The target is a DUF2573 family protein from Bacillaceae.

Target sequence: MKEFPEQFDALLEKYTELLVGESDAGKKEMVTQYALYSFIAKNMPSLVKHWNSLYPEGKDEMKRIVGEIKKMNEAHRAEMNGKNNGE

Starting nanobody, numbered sequentially along the chain: EVQLLESGGGLVQAGDSLRLSCAASGRTLGIIVMGWFRQAPGKEREFVAAIGWITGTPYYADSVKGRFTISRDNAKNTVYLQMNSLKPEDTAIYYCAALTTSGRGTHVTVRGYNYWGQGTQVTVSS

In silico complex, binder last:
């Protein structure tokens, strides 16, 4: 029987695969940070605004990570659409 | 620029334990994975273990699973490799490596890592 940390890691692994097409340690780290930051930004935008003002270098890094994940997600979706259309 | 400094290597007997440390300094913003690789004489550098910097998720080569444990201390920008039940085939120079968000490749490949330490020798006698 898998322990809870392994079970939760399986969720992150699959989410990363579904979002960007494959999973490795780097992609999983970026997706996790992306998901947490985006969730907090949506639900507590004042907290993120304050954090961004305190840590402008951290803000810039999060912007880059969000951009990378969006690019990977778009490429993955295009690949999936091409498979569906290439009957 | 990131500097990585390994320590804790040495000469031990088979069955012994050893703990390696790797301290990261400089511009550590953007590090997302820290890893350990090793290189035995006449062999290519091979993956040993890695840890996700924020999640703490560990990854291991099959040859070391159950014997080695990777951990991190984010306050000290340091990763550790606890090596138990050491075997002569574990003899190698152990390198610490850092993977950043601009890295290419995966956590198991040398090409995936942007920064490397100088290495520390581990020798396991029978």
């Amino acid at each position: 029987m898998k322990e809870f940390p392994e079970q939760f890691d399986a969720l992150l692994e699959k989410y990363t695969e579904l979002l960007v097409g494959e999973s490795d340690a780097g992609k999983k780290e970026m997706v996790t940070q992306y998901a947490l930051y985006s969730f907090i930004a949506k639900n507590m935008p004042s907290l993120v605004k304050h954090w961004n003002s305190l840590y402008p270098e951290g803000k810039d890094e999060m912007k880059r990570i969000v951009g990378e994940i969006k690019k990977m997600n778009e490429a993955h979706r295009a690949e999936m659409n091409g498979k569906n259309n290439g009957e | 620029e990131v500097q990585l400094l390994e320590s804790g290597g040495g000469l031990v007997q088979a069955g012994d334990s050893l703990r390696l440390s790797c301290a990261a300094s400089g511009r550590t913003l953007g590090i997302i994975v820290m890893g350990w690789f090793r290189q035995a004489p006449g062999k290519e550098r091979e993956f040993v273990a890695a840890i996700g910097w924020i999640t703490g998720t560990p990854y291991y080569a099959d040859s070391v699973k159950g014997r080695f444990t990777i951990s991190r201390d984010n306050a000290k920008n340091t990763v550790y490799l606890q090596m138990n039940s050491l075997k002569p085939e574990d003899t190698a120079i152990y390198y610490c490596a850092a993977l950043t968000t601009s890295g290419r490749g995966t956590h198991v490949t040398v090409r995936g890592y942007n920064y490397w330490g100088q290495g520390t020798q581990v020798t396991v006698s029978s």

All complexes here are modeled, so the structures and binding outcomes are predictions, not measurements.

The first variant changes V to A at binder position 33, in CDR1, and is predicted to be strongly affinity-reducing. V33 rests against target A25, whereas the alanine variant cannot be placed on the target with confidence. Two alanines may simply be too small to fill that space. The starting design remains the template, meaning the best design so far and the one each new variant is built on.

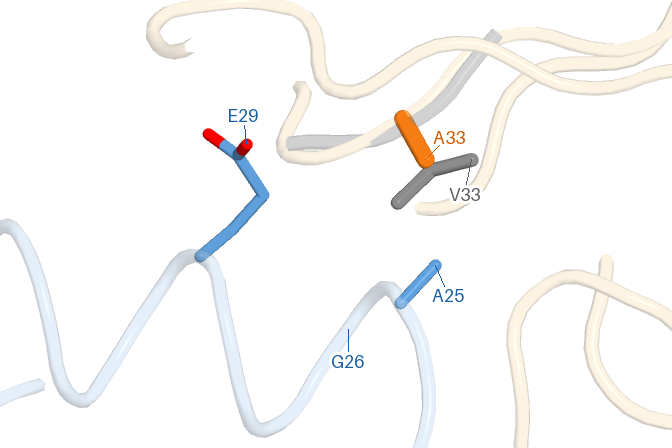
V to A at position 33 is overlaid on the template's pose, with the old side chain gray, the new one orange, and target A25, G26 and E29 blue. Here and below, any dashes link polar atoms that lie close in one sampled model; the discussion ignores those that don't recur across predictions.

Relative to the template, L to Q at position 29 plus V to E at position 33 greatly weakens the predicted association. Binder L29 lies along target E57 and E61, and V33 meets target A25. With both CDR1 residues made polar, no reliable pose emerges. A glutamate near target E29 could be repelled, but the two substitutions are not tested separately.

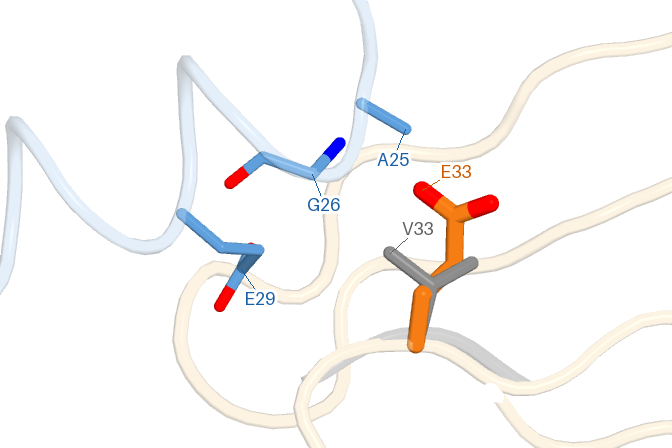
V to E at position 33 is overlaid on the template's pose beside target A25, G26 and E29.

For T to N at position 55 with Y to R at position 59, both in CDR2, the predicted binding outlook is very negative. Binder T55 hydrogen-bonds to target E29 through both backbone and side chain and touches target T32. Binder Y59 covers target A25 and hydrogen-bonds to target K28. The variant has no dependable pose to inspect, but asparagine lacks threonine's branched shape, and arginine would bring positive charge toward that lysine.

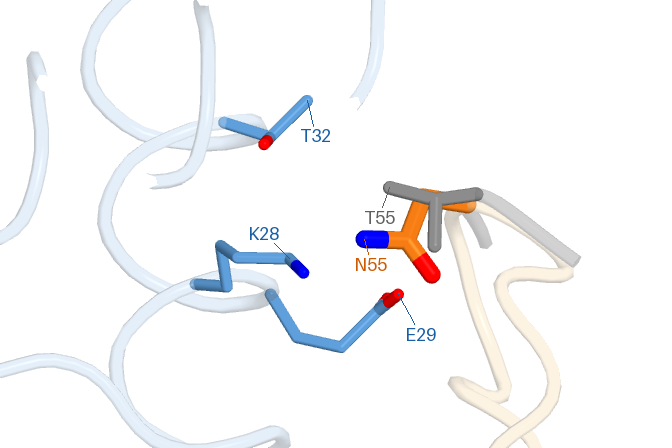
T to N at position 55 is overlaid on the template's pose beside target K28, E29 and T32.

With Y to L at position 59 and H to N at position 107, affinity is expected to fall sharply. In CDR3, H107 contacts target D24 and A25 and hydrogen-bonds to the latter's backbone. The pair of substitutions thus removes two rings from around target A25, along with the hydroxyl available to target K28. The binding mode becomes uncertain, and either change could be responsible.

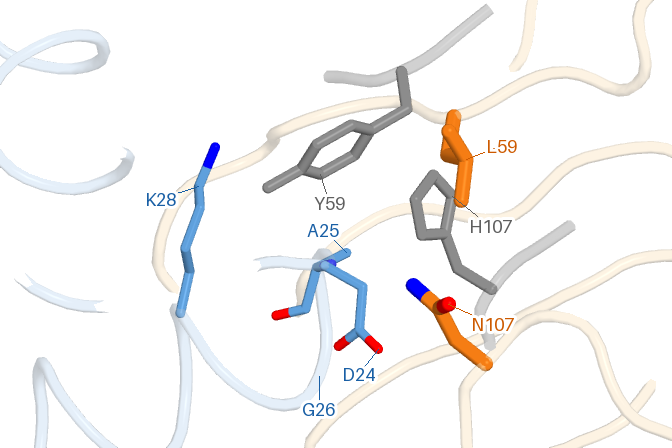
H to N at position 107 and Y to L at position 59 are shown with target D24, A25, G26 and K28.

The variant with G to W at position 52 has an estimated affinity far below the template's. This CDR2 glycine only grazes target E29, and the tryptophan variant finds no convincing placement. A residue with little contact does not necessarily have room to grow: an indole here probably crowds the loop's approach to the target.

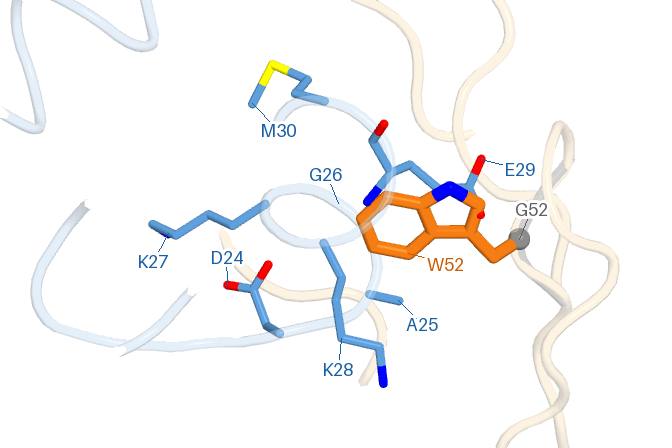
G to W at position 52 is overlaid on the template's pose beside target residues D24 through M30.

The binder bearing I to F at position 54 is predicted to engage the target more tightly than the template does. Both residues make a backbone hydrogen bond to target E29 and lie against target Q33. Since the partners are unchanged, they do not explain the gain, though a flat ring may cover the glutamine better. F54 is carried forward in the new template.

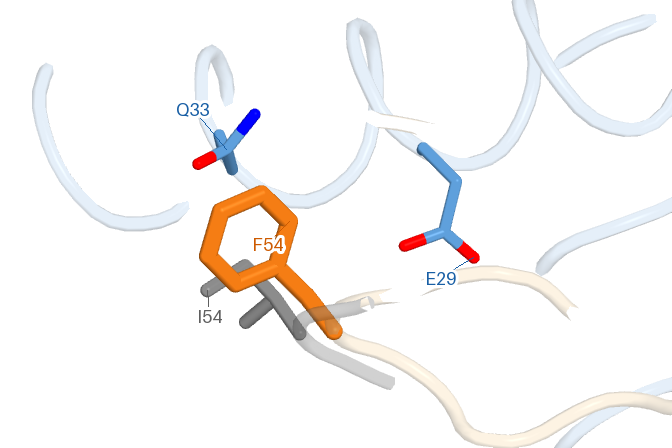
I to F at position 54 is shown with target E29 and Q33.

R to S at position 27 together with L to G at position 99 is classed as strongly affinity-reducing in the prediction. Binder R27 forms a salt bridge with target E57, while L99 in CDR3 only brushes target G26. The variant yields no trustworthy pose. Serine cannot keep the charge pair, and glycine may loosen CDR3 by removing bulk and adding flexibility.

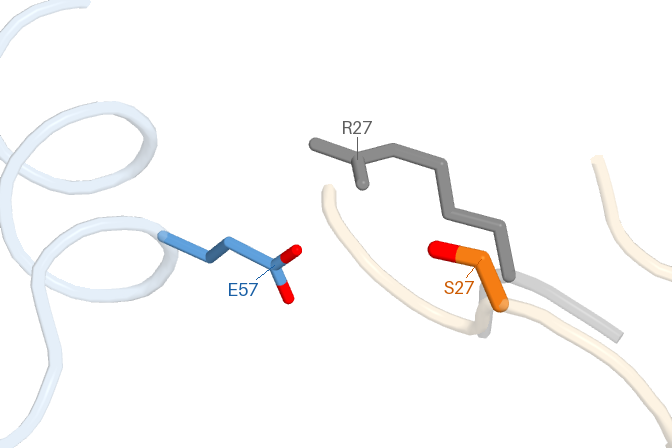
R to S at position 27 is overlaid on the template's pose beside target E57.

Compared with the template, I to F at position 32 leaves the modeled association about the same. The CDR1 isoleucine sits against target G26, E29 and M30, and phenylalanine trades target G26 for I65. Meanwhile, binder T101 loses its packing with target M30 and I65, and binder T57 loses a hydrogen bond to target D9. The ring seems to redistribute contacts without a net benefit, and I32 stays.

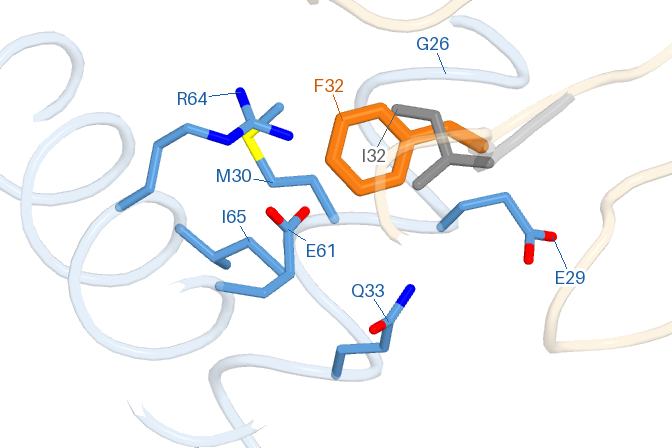
I to F at position 32 is shown with target residues including G26, E29, M30 and I65.

For G to T at position 30, the predicted binding outlook is neutral. Either residue makes only glancing contact with target E61, so the added side chain appears to find little to do. Binder H107 also loses contact with target D24, at no evident cost. The template is unchanged.

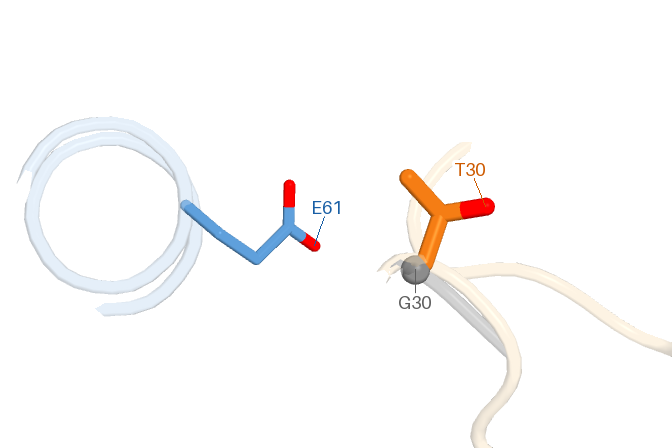
G to T at position 30 is shown with target E61.

With R to Q at position 27 and W to H at position 53, affinity is expected to stay put. Glutamine gives up the salt bridge to target E57, while histidine keeps the hydrogen bond to target E29, which comes from the binder's backbone. The salt bridge therefore looks dispensable, casting suspicion on the earlier glycine at position 99 without isolating it. Neither substitution is kept.

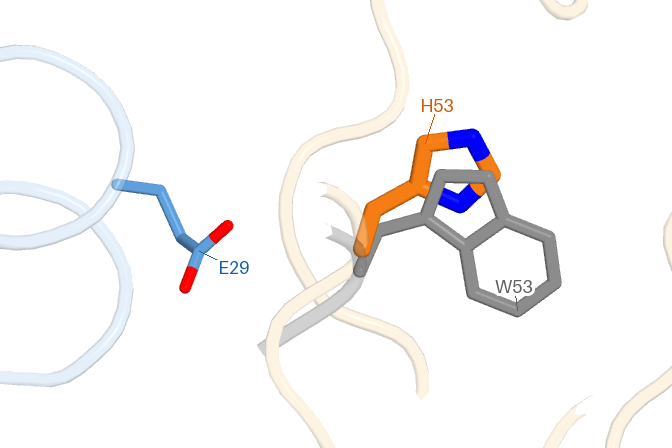
W to H at position 53 is shown with target E29.

The variant with T to S at both positions 101 and 106 has a higher estimated affinity than the template. Binder T101 touches target M30 and I65 and hydrogen-bonds to target E61 and R64, and of these partners serine retains only M30 and E61. At binder position 106, packing against target D24 dwindles to a light touch, and binder T57 loses its bond to target D9. These losses do not account for the improvement. Both CDR3 serines join the template.

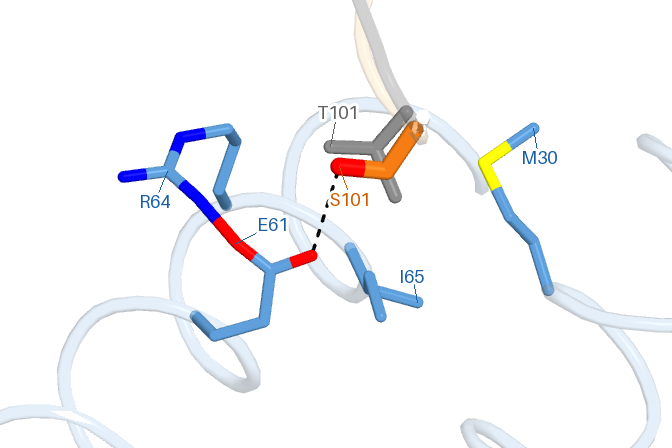
T to S at position 101 is shown with target M30, E61, R64 and I65.

The binder bearing T to S at position 55, S to A at position 101 and H to F at position 107 is predicted to engage far less tightly than the template. It has no well-defined pose. Alanine lacks the hydroxyl that bonds to target E61, phenylalanine cannot replace histidine's bond to the target A25 backbone, and serine removes a methyl group near target E29 and T32. Any of these could contribute.

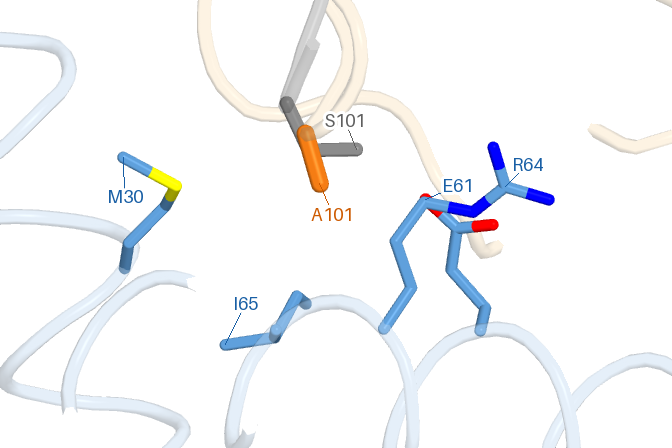
S to A at position 101 is shown with target M30, E61, R64 and I65.

I to G at position 32 is predicted to be affinity-reducing. Where isoleucine lies across target G26, E29 and M30, glycine scarcely reaches E29. Given that phenylalanine is tolerated, the likely problem is having no side chain to cover this patch. I32 is retained.

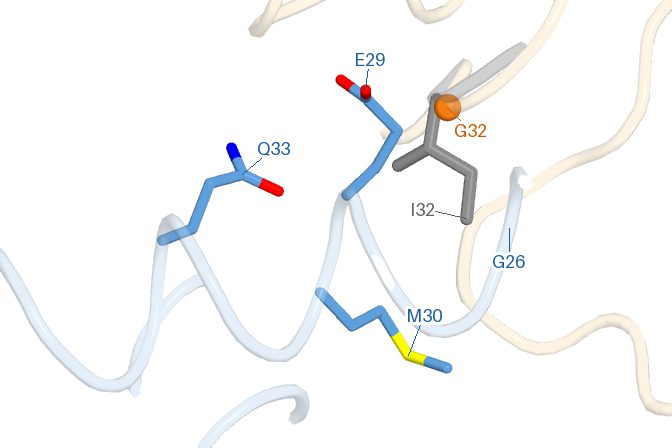
I to G at position 32 is shown with target G26, E29, M30 and Q33.

Relative to the template, combining G to S at position 30, I to T at position 32 and S to D at position 106 hardly alters the computed association. Binder S30 still just skims target E61, and binder T32 keeps only target E29 of isoleucine's partners. D106 puts negative charge near target D24, which also loses contact with binder H107. The contacts suggest a penalty that does not appear, although threonine's branched side chain may preserve enough packing. The template stays.

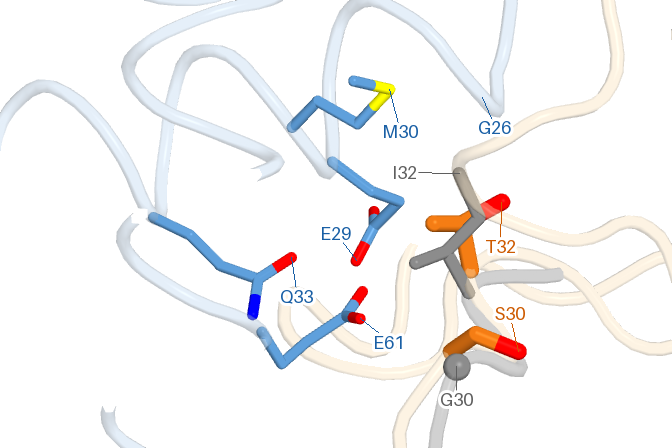
I to T at position 32 and G to S at position 30 are shown with target G26, E29, M30, Q33 and E61.

For L to V at position 29, the modeled binding outlook is neutral. The shorter side chain keeps contact with target E61 but no longer reaches target E57. Elsewhere, binder T57 regains its bond to target D9 and binder S101 picks up target I65, perhaps offsetting the loss. Valine is not adopted.

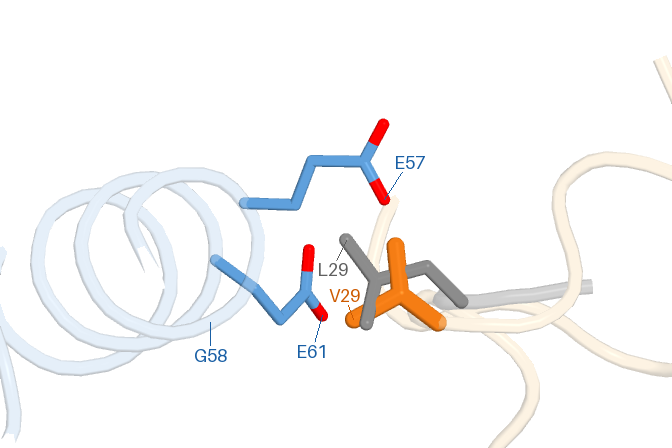
L to V at position 29 is shown with target E57, G58 and E61.

With L to I at position 29, W to M at position 53 and H to Q at position 107, affinity is expected to increase. Like leucine, isoleucine spans target E57 and E61, presumably along their nonpolar stems. Methionine preserves the backbone bond to target E29. Glutamine lets go of target D24 but still touches target A25 and bonds to its backbone, and binder T57 recovers its bond to target D9. No single substitution can be credited, and all three enter the template.

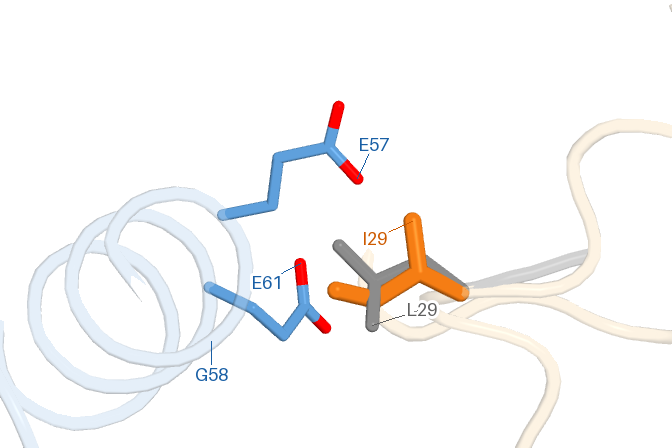
L to I at position 29 is shown with target E57, G58 and E61.

The variant with G to S at position 30 has an estimated affinity close to the template's. Serine, like glycine and threonine before it, makes only marginal contact with target E61, which suggests a tolerant spot at the edge of the interface. Glycine stays.

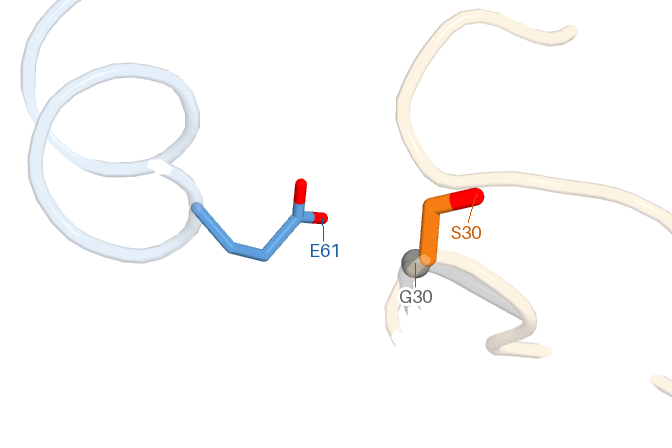
G to S at position 30 is shown with target E61.

The best design overall carries I29, M53, F54, S101, S106 and Q107. It has a confidently modeled interface and is predicted to bind far better than the starting nanobody.

Final sequence: EVQLLESGGGLVQAGDSLRLSCAASGRTIGIIVMGWFRQAPGKEREFVAAIGMFTGTPYYADSVKGRFTISRDNAKNTVYLQMNSLKPEDTAIYYCAALTSSGRGSQVTVRGYNYWGQGTQVTVSS

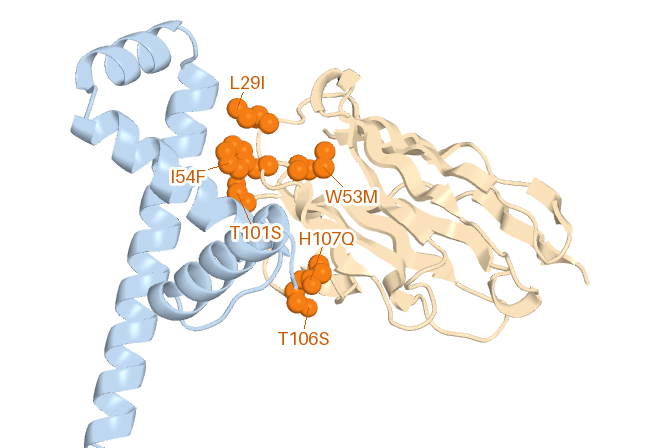
The final complex is shown with the target pale blue, the binder pale orange, and the side chains that differ from the start as orange spheres.

For this target, the predictions favor a CDR2 whose backbone at positions 53 to 55 hydrogen-bonds to target E29, helped by the hydroxyl of T55. The side chain at 53 can vary, while phenylalanine is preferred to isoleucine at 54, against target T32 and Q33. Around target A25, they favor binder V33, Y59 and a residue at 107 that can hydrogen-bond to the target backbone, such as glutamine or histidine.

In CDR1, an aliphatic residue at 29 suits target E57 and E61, and position 32 needs a side chain to pack near target E29 and M30. In CDR3, serines at 101 and 106 are favored as a pair. In the final model, S101 bonds to target E61 and R64 and lies against target M30 and I65, while binder R104 forms an untested salt bridge with target E68.

The predictions argue most directly against alanine at binder position 33, tryptophan at 52 and glycine at 32. Combinations that replace T55, Y59 or L99, or put a charge at 33, also fare very poorly, although the individual causes are unresolved.